The target is a bacterial protein containing a 3'-5' exoribonuclease Rv2179c-like domain, and the sequence shown may cover only one domain. Its binding site spans a helix and neighboring strands and loops, mixing hydrophobic side chains with polar and charged ones.

Target sequence: MKNQIKIVLDTEFTSLTQDAQLLSLALVAETGEKFYAEFNDYNPNSINKWVQENVIEHFEMNDVKGCVRVEDNTIKYKTDKERIVFYLTKWLQQFDEIQMWADVPHYDWVLFCELFGGSMNMPSNVHYMCLDLATLLLANGIDYRIERISLLDENEIPENYNAHNALSDAELTLVLLKKYSHDTKTT

Starting minibinder, 68 residues: RRRSRGREKTRSERKLEDALIFLIIEAQKLRRRVSENTPPDDEEAQEILEALDEAMRQLREALRELQS

A model of the two together, with the target as the first chain:
């Protein structure tokens, strides 16, 4: 049996509509590798005041002179879509088989797949189905609408957690995924 | 004046970034194998060594171009 690696996806995007634009992207592998990107080539006319103030102004790389930063096991980018997809593709190839997860991935997953030209063009080690944390919570007898951070004790919350950031949210989702993935908690 | 535009990278800067990123990705792969105690077989080990050698060659080339 091939070893599957669980990877959590999270994004920030402009709207909950089919014309949404991806603004940032994070992938957090259960083994600790992390990818983070902020796109610099979105259409600025599609950015309303709320998105500007609550998403764009809280980006990590607004003052960064370079377009790449490496922090611990995280590779961070601020560049155009073509460059992000180039590095994202290389980053994904380091894993044998990927089991992708997200918290309510309906927009996240579609936007992610569109980076590659659609779900049938995904890298061969990434299945076209993304698994949903919300469904896992429901299967554990938890109200799938619950505020996620309320499920964690203070010592389980990642350091410097920031709900305005896709990387931070992906890290929180991974903690929850590990907590609820099976019938008995051995971790 | 070109306000709010980000600076464009030179070809040499882009080459250096690519080489560093590829090296980091290979290092992440090796680090994971060590932490999981799952050593590569002979074929995988050869593939990793070849990838590291190529990344180091690209890095040295990019560094020379930036220093000239």
């Amino acid at each position: 049996m091939k070893n599957q690696i669980k990877i959590v996806l999270d994004t920030e995007f402009t709207s909950l509509t089919q014309d949404a634009q991806l603004l940032s992207l994070a992938l957090v592998a259960e083994t600790g590798e992390k990818f983070y990107a902020e796109f610099n080539d979105y259409n600025p006319n599609s950015i309303n005041k709320w998105v500007q103030e609550n998403v764009i102004e809280h980006f990590e790389m607004n003052d960064v002179k370079g377009c790449v930063r490496v922090e611990d096991n995280t590779i961070k980018y601020k560049t155009d879509k073509e460059r992000i997809v180039f590095y994202l593709t290389k980053w994904l190839q380091q894993f044998d088989e990927i089991q992708m997860w997200a918290d309510v991935p309906h927009y996240d997953w579609v936007l992610f797949c569109e980076l590659f030209g659609g779900s049938m063009n995904m890298p061969s080690n990434v299945h076209y189905m993304c698994l949903d944390l919300a469904t896992l919570l429901l299967a554990n007898g938890i109200d799938y609408r619950i505020e996620r951070i309320s499920l964690l004790d203070e010592n389980e919350i990642p350091e410097n957690y920031n709900a305005h950031n896709a990387l931070s949210d992906a890290e929180l989702t991974l903690v929850l995924l590990k907590k609820y993935s099976h019938d008995t908690k051995t971790t | 004046r070109r306000r709010s535009r980000g600076r464009e990278k030179t070809r040499s800067e882009r080459k250096l970034e690519d080489a560093l990123i590829f090296l980091i990705i290979e290092a992440q792969k090796l680090r994971r194998r060590v932490s999981e105690n799952t050593p590569p077989d002979d074929e995988e080990a050869q593939e990793i060594l070849e990838a590291l050698d190529e990344a180091m060659r690209q890095l040295r080339e990019a560094l020379r171009e930036l220093q000239s």

All structures and binding effects here are computed, not measured. Each trial mutates the template, meaning the best binder so far.

## Trial 1

Q: What does D18→A do in the binder's first helix?

A: It is predicted to weaken binding. D18 forms a salt bridge with target R83 and a hydrogen bond with target Y87. Alanine can make neither, which may explain why the variant cannot be placed reliably. D18 stays.

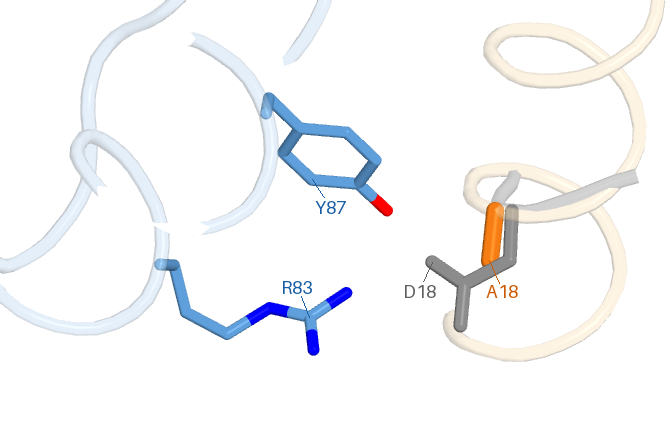
D18→A overlaid on the template's pose, with the old side chain gray, the new one orange, and target R83 and Y87 blue. The close-ups each come from a single predicted structure, whose polar contacts are dashed; only those that persist from model to model count as bonds in the text.

## Trial 2

Q: How does the loop mutation R7→G fare?

A: The score is essentially unchanged, and the template stands. R7 only grazes target K65 and glycine makes no lasting contact, so there is probably little to lose.

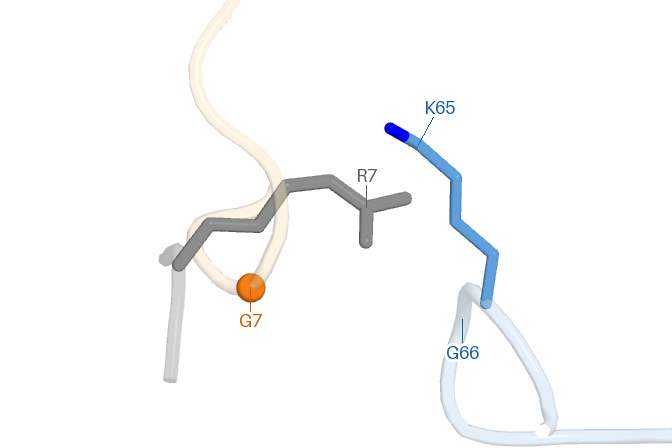
R7→G beside target K65 and G66.

## Trial 3

Q: What follows from I25→P in the first helix?

A: The variant underperforms in silico and is dropped. I25 rests against target K90, W91 and Q94, whereas with proline the binder's position is uncertain. Proline probably sacrifices that packing and may also distort the helix.

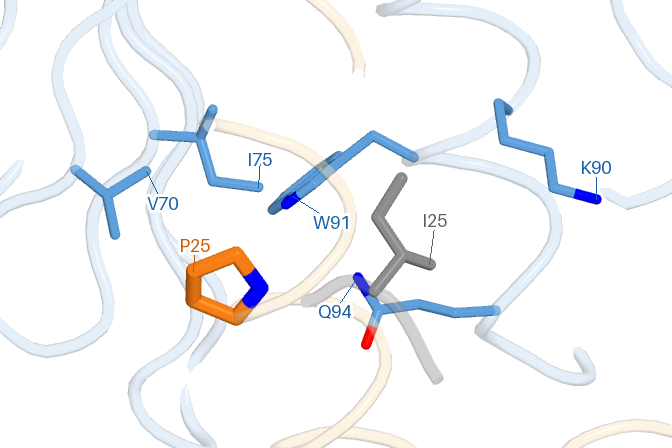
I25→P overlaid on the template's pose, with target V70, I75, K90, W91 and Q94.

## Trial 4

Q: What about I25→D at the same position?

A: The predicted effect is negative, so I25 stays. No dependable binding arrangement emerges. Short, charged aspartate is probably a poor substitute for hydrophobic packing against target W91, even with the target's positive K90 nearby.

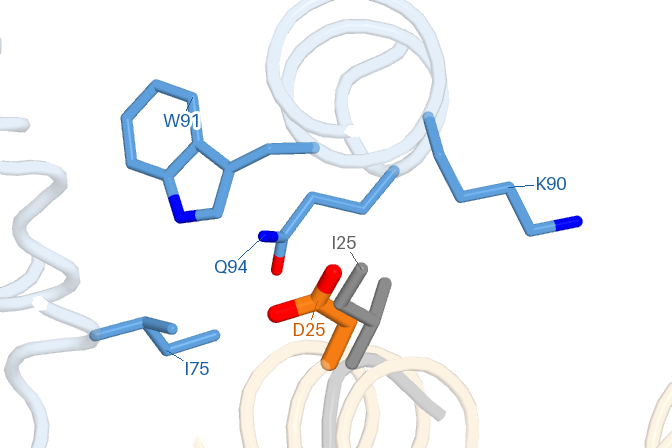
I25→D overlaid on the template's pose, with target I75, K90, W91 and Q94.

## Trial 5

Q: How do F22→W and R32→T act together in the first helix?

A: The pair is inferior by the score and is discarded. F22 lies against target F86 and K90. R32 contacts target T31 and F95, forms a salt bridge with E33, and hydrogen-bonds to Q94. The variant's placement is unreliable: tryptophan may be too bulky or threonine too short, but neither is tested alone.

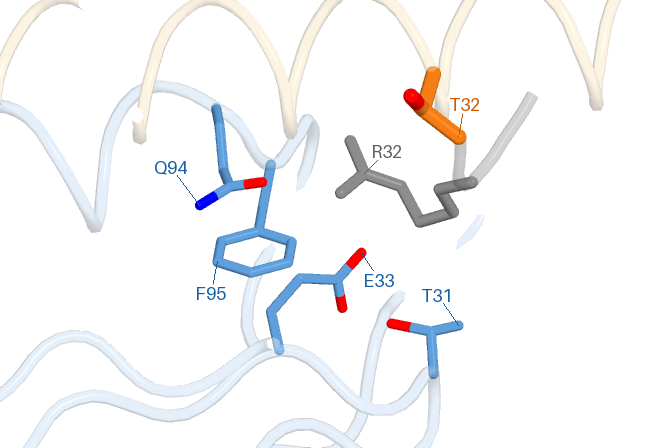
R32→T overlaid on the template's pose, with target T31, E33, Q94 and F95.

## Trial 6

Q: What does E36→Q do late in the first helix?

A: It is predicted to strengthen binding and joins the template. Both side chains merely brush target I5 and T31, so the contacts do not explain the gain. Removing a negative charge might suit a site containing the target's acidic E33 and D96.

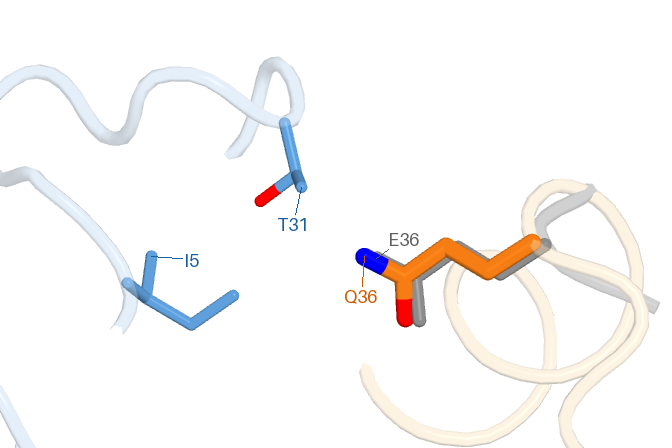
E36→Q beside target I5 and T31.

## Trial 7

Q: What happens with I24→M and Q28→T in the first helix?

A: The variant is predicted to bind far worse and is set aside. I24 nestles against target V70 and I75, while Q28 contacts target E33 and hydrogen-bonds to N73, W91 and Q94. The mutated binder has no trustworthy placement. Threonine may fall short of those polar partners, and flexible methionine may fit less snugly, but their effects cannot be separated.

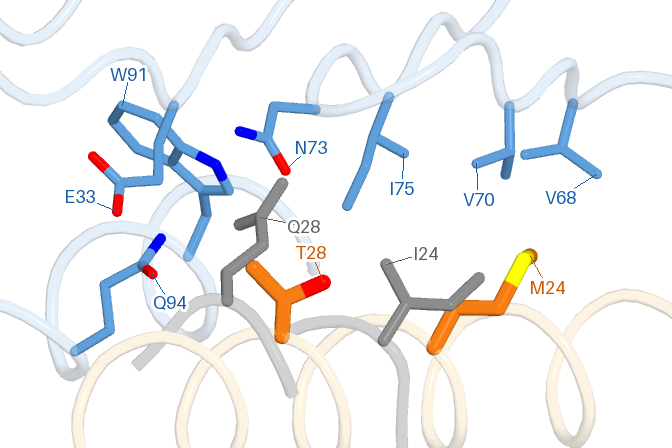
I24→M and Q28→T among target E33, V68, V70, N73, I75, W91 and Q94.

## Trial 8

Q: How do R14→Q and E17→Q fare early in the first helix?

A: Together they outperform the template in silico, and both are carried forward. Q14 keeps R14's packing against target R83 without placing two positive charges together, and adds a hydrogen bond to target Y87. Q17, like E17, touches target V68 and hydrogen-bonds to Y87. Binder D18 also gains packing against that tyrosine. Relief of repulsion is a plausible cause, though neither mutation is isolated.

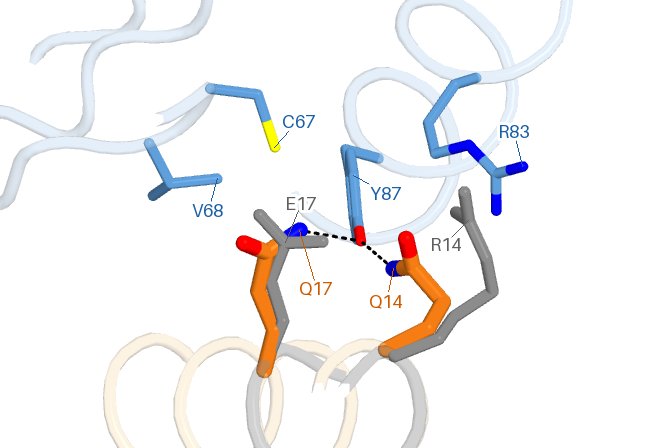
R14→Q and E17→Q with target C67, V68, R83 and Y87.

## Trial 9

Q: What is the effect of I24→F with I25→Y in the first helix?

A: The predicted effect is strongly negative, so both isoleucines remain. I24's packing against target V70 and I75, and I25's against target K90, W91 and Q94, give way to an uncertain arrangement. Two aromatic rings may be more than this surface can accommodate.

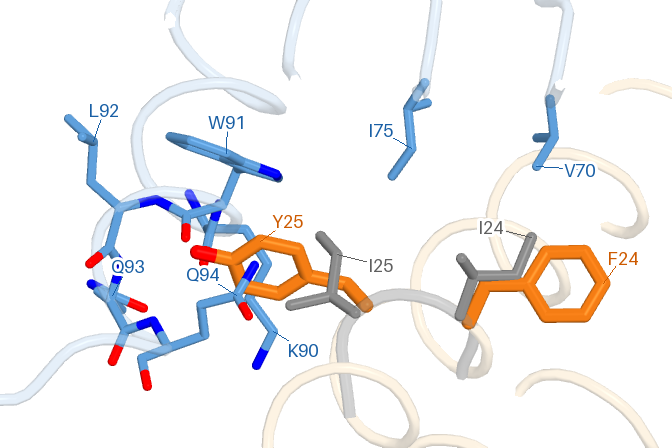
I24→F and I25→Y overlaid on the template's pose, near target V70, I75, K90, W91 and Q94.

## Trial 10

Q: What does the loop mutation K9→L do?

A: Predicted binding is about the same, and K9 stays. Lysine has no persistent partner, and leucine only skims target C67, probably too lightly to matter.

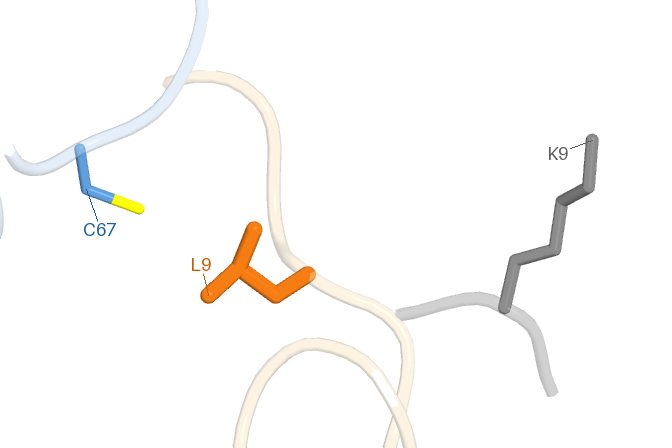
K9→L near target C67, with the template overlaid on the new pose.

## Trial 11

Q: How do I21→V in the first helix and L63→I in the second fare?

A: The variant is superior by the score and becomes the template. The smaller V21 retains packing against target V68 and Y87, and position 63 has no regular contact either way. Binder Q28 regains a hydrogen bond to target W91. A subtle adjustment of fit is possible, but neither mutation can take sole credit.

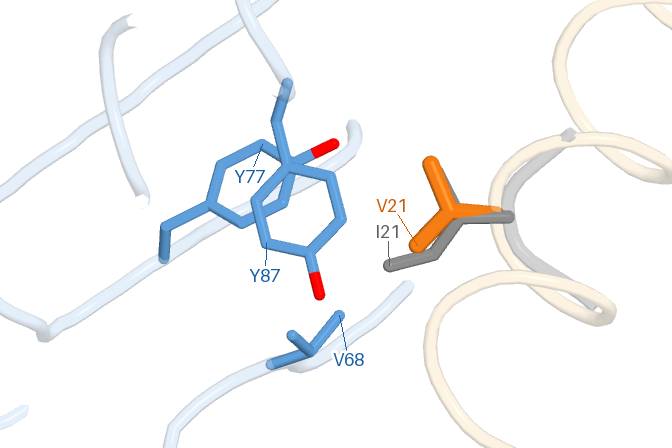
I21→V with target V68, Y77 and Y87.

## Trial 12

Q: What follows from A55→L in the second helix?

A: The design is predicted to bind far better, and L55 is kept. Neither alanine nor leucine makes a stable target contact, yet the interface changes. Binder V21 and I25 gain packing against target I75, and binder F22 against target Y87. Meanwhile, that tyrosine loses its hydrogen bond with binder Q17 and its packing with binder V21, and the salt bridge from binder D18 to target R83 disappears. The larger leucine may alter how the binder's helices fit together, reseating the first on the target.

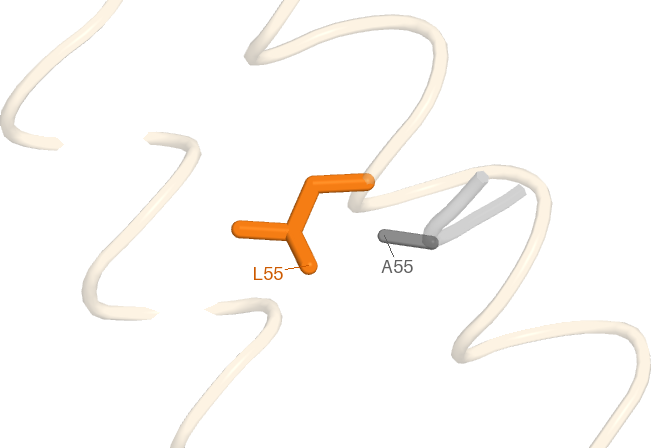
A55→L, with the template overlaid on the new pose and no target residue close enough to draw.

## Trial 13

Q: How does R7→G behave in the current template?

A: It is roughly neutral in silico and is not adopted. Neither residue holds onto the target from this loop, suggesting that the side chain contributes little.

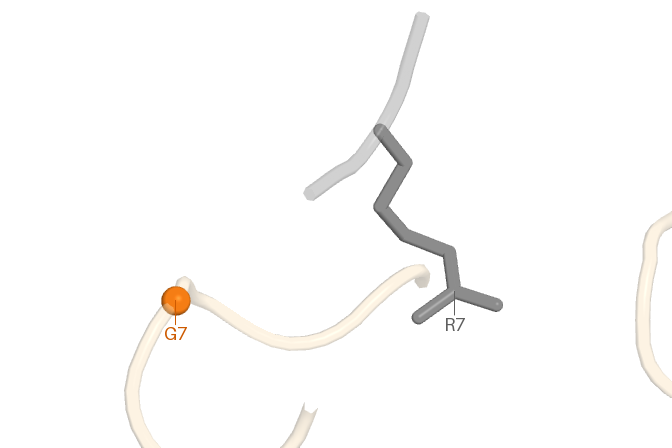
R7→G, with the template overlaid on the new pose and no target residue nearby.

## Trial 14

Q: What does Q36→L do in the first helix?

A: The score stays about level, so Q36 remains. Leucine trades glancing contacts with target I5 and T31 for packing against target N3. This fits the idea that losing glutamate's charge matters more here than the replacement's shape.

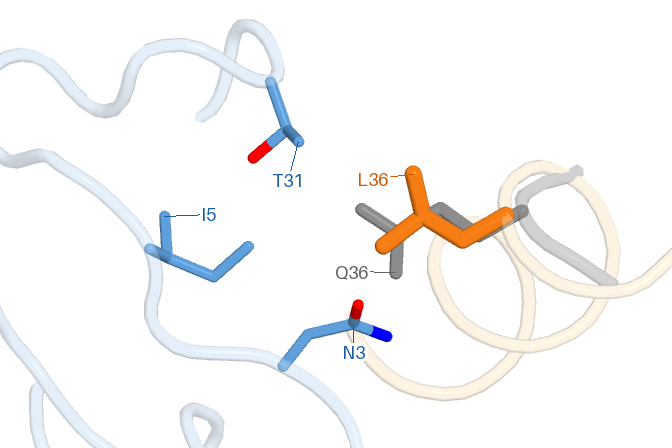
Q36→L with target N3, I5 and T31.

## Trial 15

Q: What happens with A45→G in the second helix?

A: There is no clear predicted effect, and A45 stays. Neither residue engages the target consistently. Glycine can loosen a helix, but no such cost is evident here.

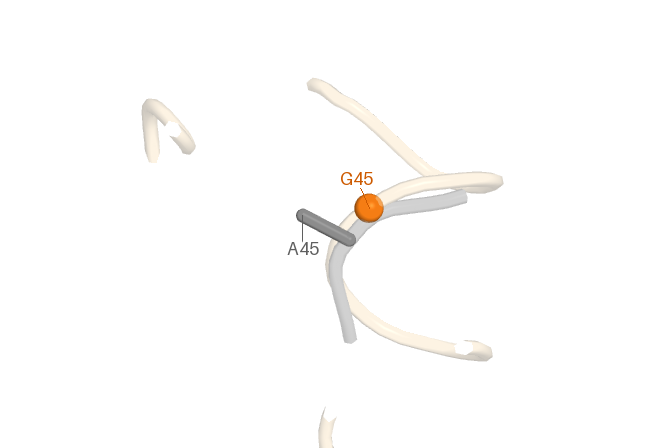
A45→G, with no target residue close enough to draw.

## Trial 16

Q: How does the loop mutation K9→A fare?

A: It performs much like the template in silico and is not kept. Alanine, like lysine, finds no steady partner, so trimming the side chain probably removes nothing important.

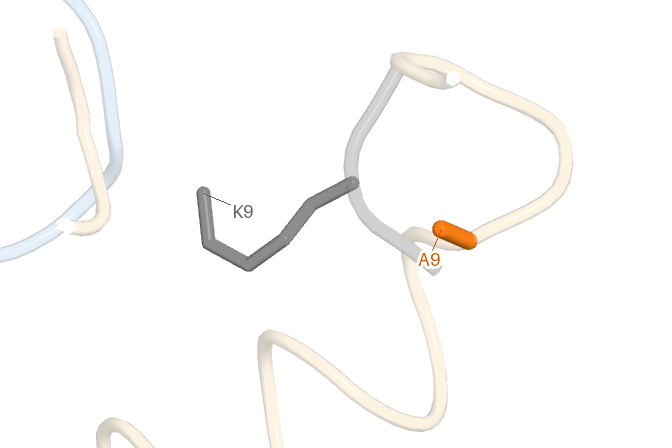
K9→A, with the template overlaid on the new pose and no target residue nearby.

## Trial 17

Q: What do the loop mutations S4→G and T38→S do together?

A: Predicted binding hardly changes, and the template stands. Neither position makes a lasting target contact before or after. Binder V21 loses its packing against target V68, with no apparent net penalty.

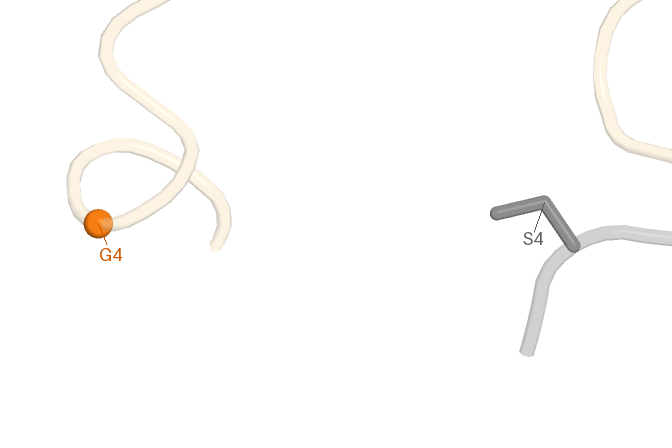
S4→G, with the template overlaid on the new pose and no target residue nearby.

## What this target wants

The best design carries R14→Q, E17→Q, I21→V, E36→Q, A55→L and L63→I. It is predicted to bind far better than the starting design, with a confidently modelled interface.

Final sequence: RRRSRGREKTRSEQKLQDALVFLIIEAQKLRRRVSQNTPPDDEEAQEILEALDELMRQLREAIRELQS

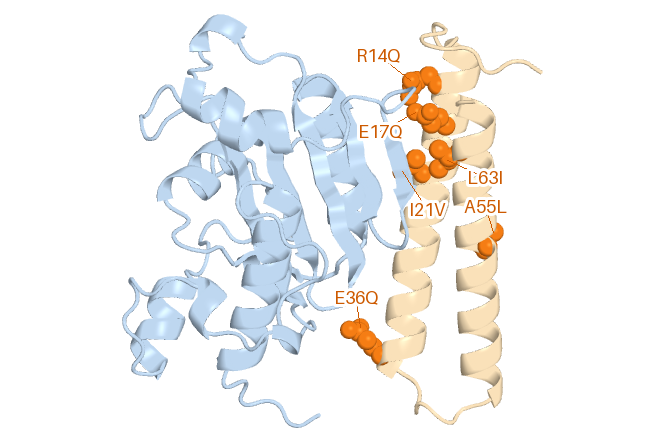
The final complex, with the target pale blue, the binder pale orange, and side chains that differ from the start as orange spheres.

The predictions favor a helix with a hydrophobic center. Binder V21, I24 and I25 supply branched aliphatic side chains against target V68, V70, I75 and W91, while binder F22 lays its ring against target F86, Y87 and K90.

Polar residues flank that center. At one end, the binder's neutral Q14 and acidic D18 hydrogen-bond to target Y87, and its Q17 rests on target V68. At the other, the long side chains of binder Q28 and R32 reach target E33 and Q94, and binder R33 pairs with target D96. From the second helix, R60 and Q67 hydrogen-bond to the target's backbone, although positions 33, 60 and 67 are untested. The predictions also favor an uncharged residue at binder position 36 and, strongly, leucine at 55, outside the contact surface.

They disfavor alanine at binder position 18, proline or aspartate at 25, and aromatic rings at both 24 and 25. They also disfavor threonine at 28 or 32, at least when paired with M24 or W22, respectively. The loop mutations tried offer little predicted benefit.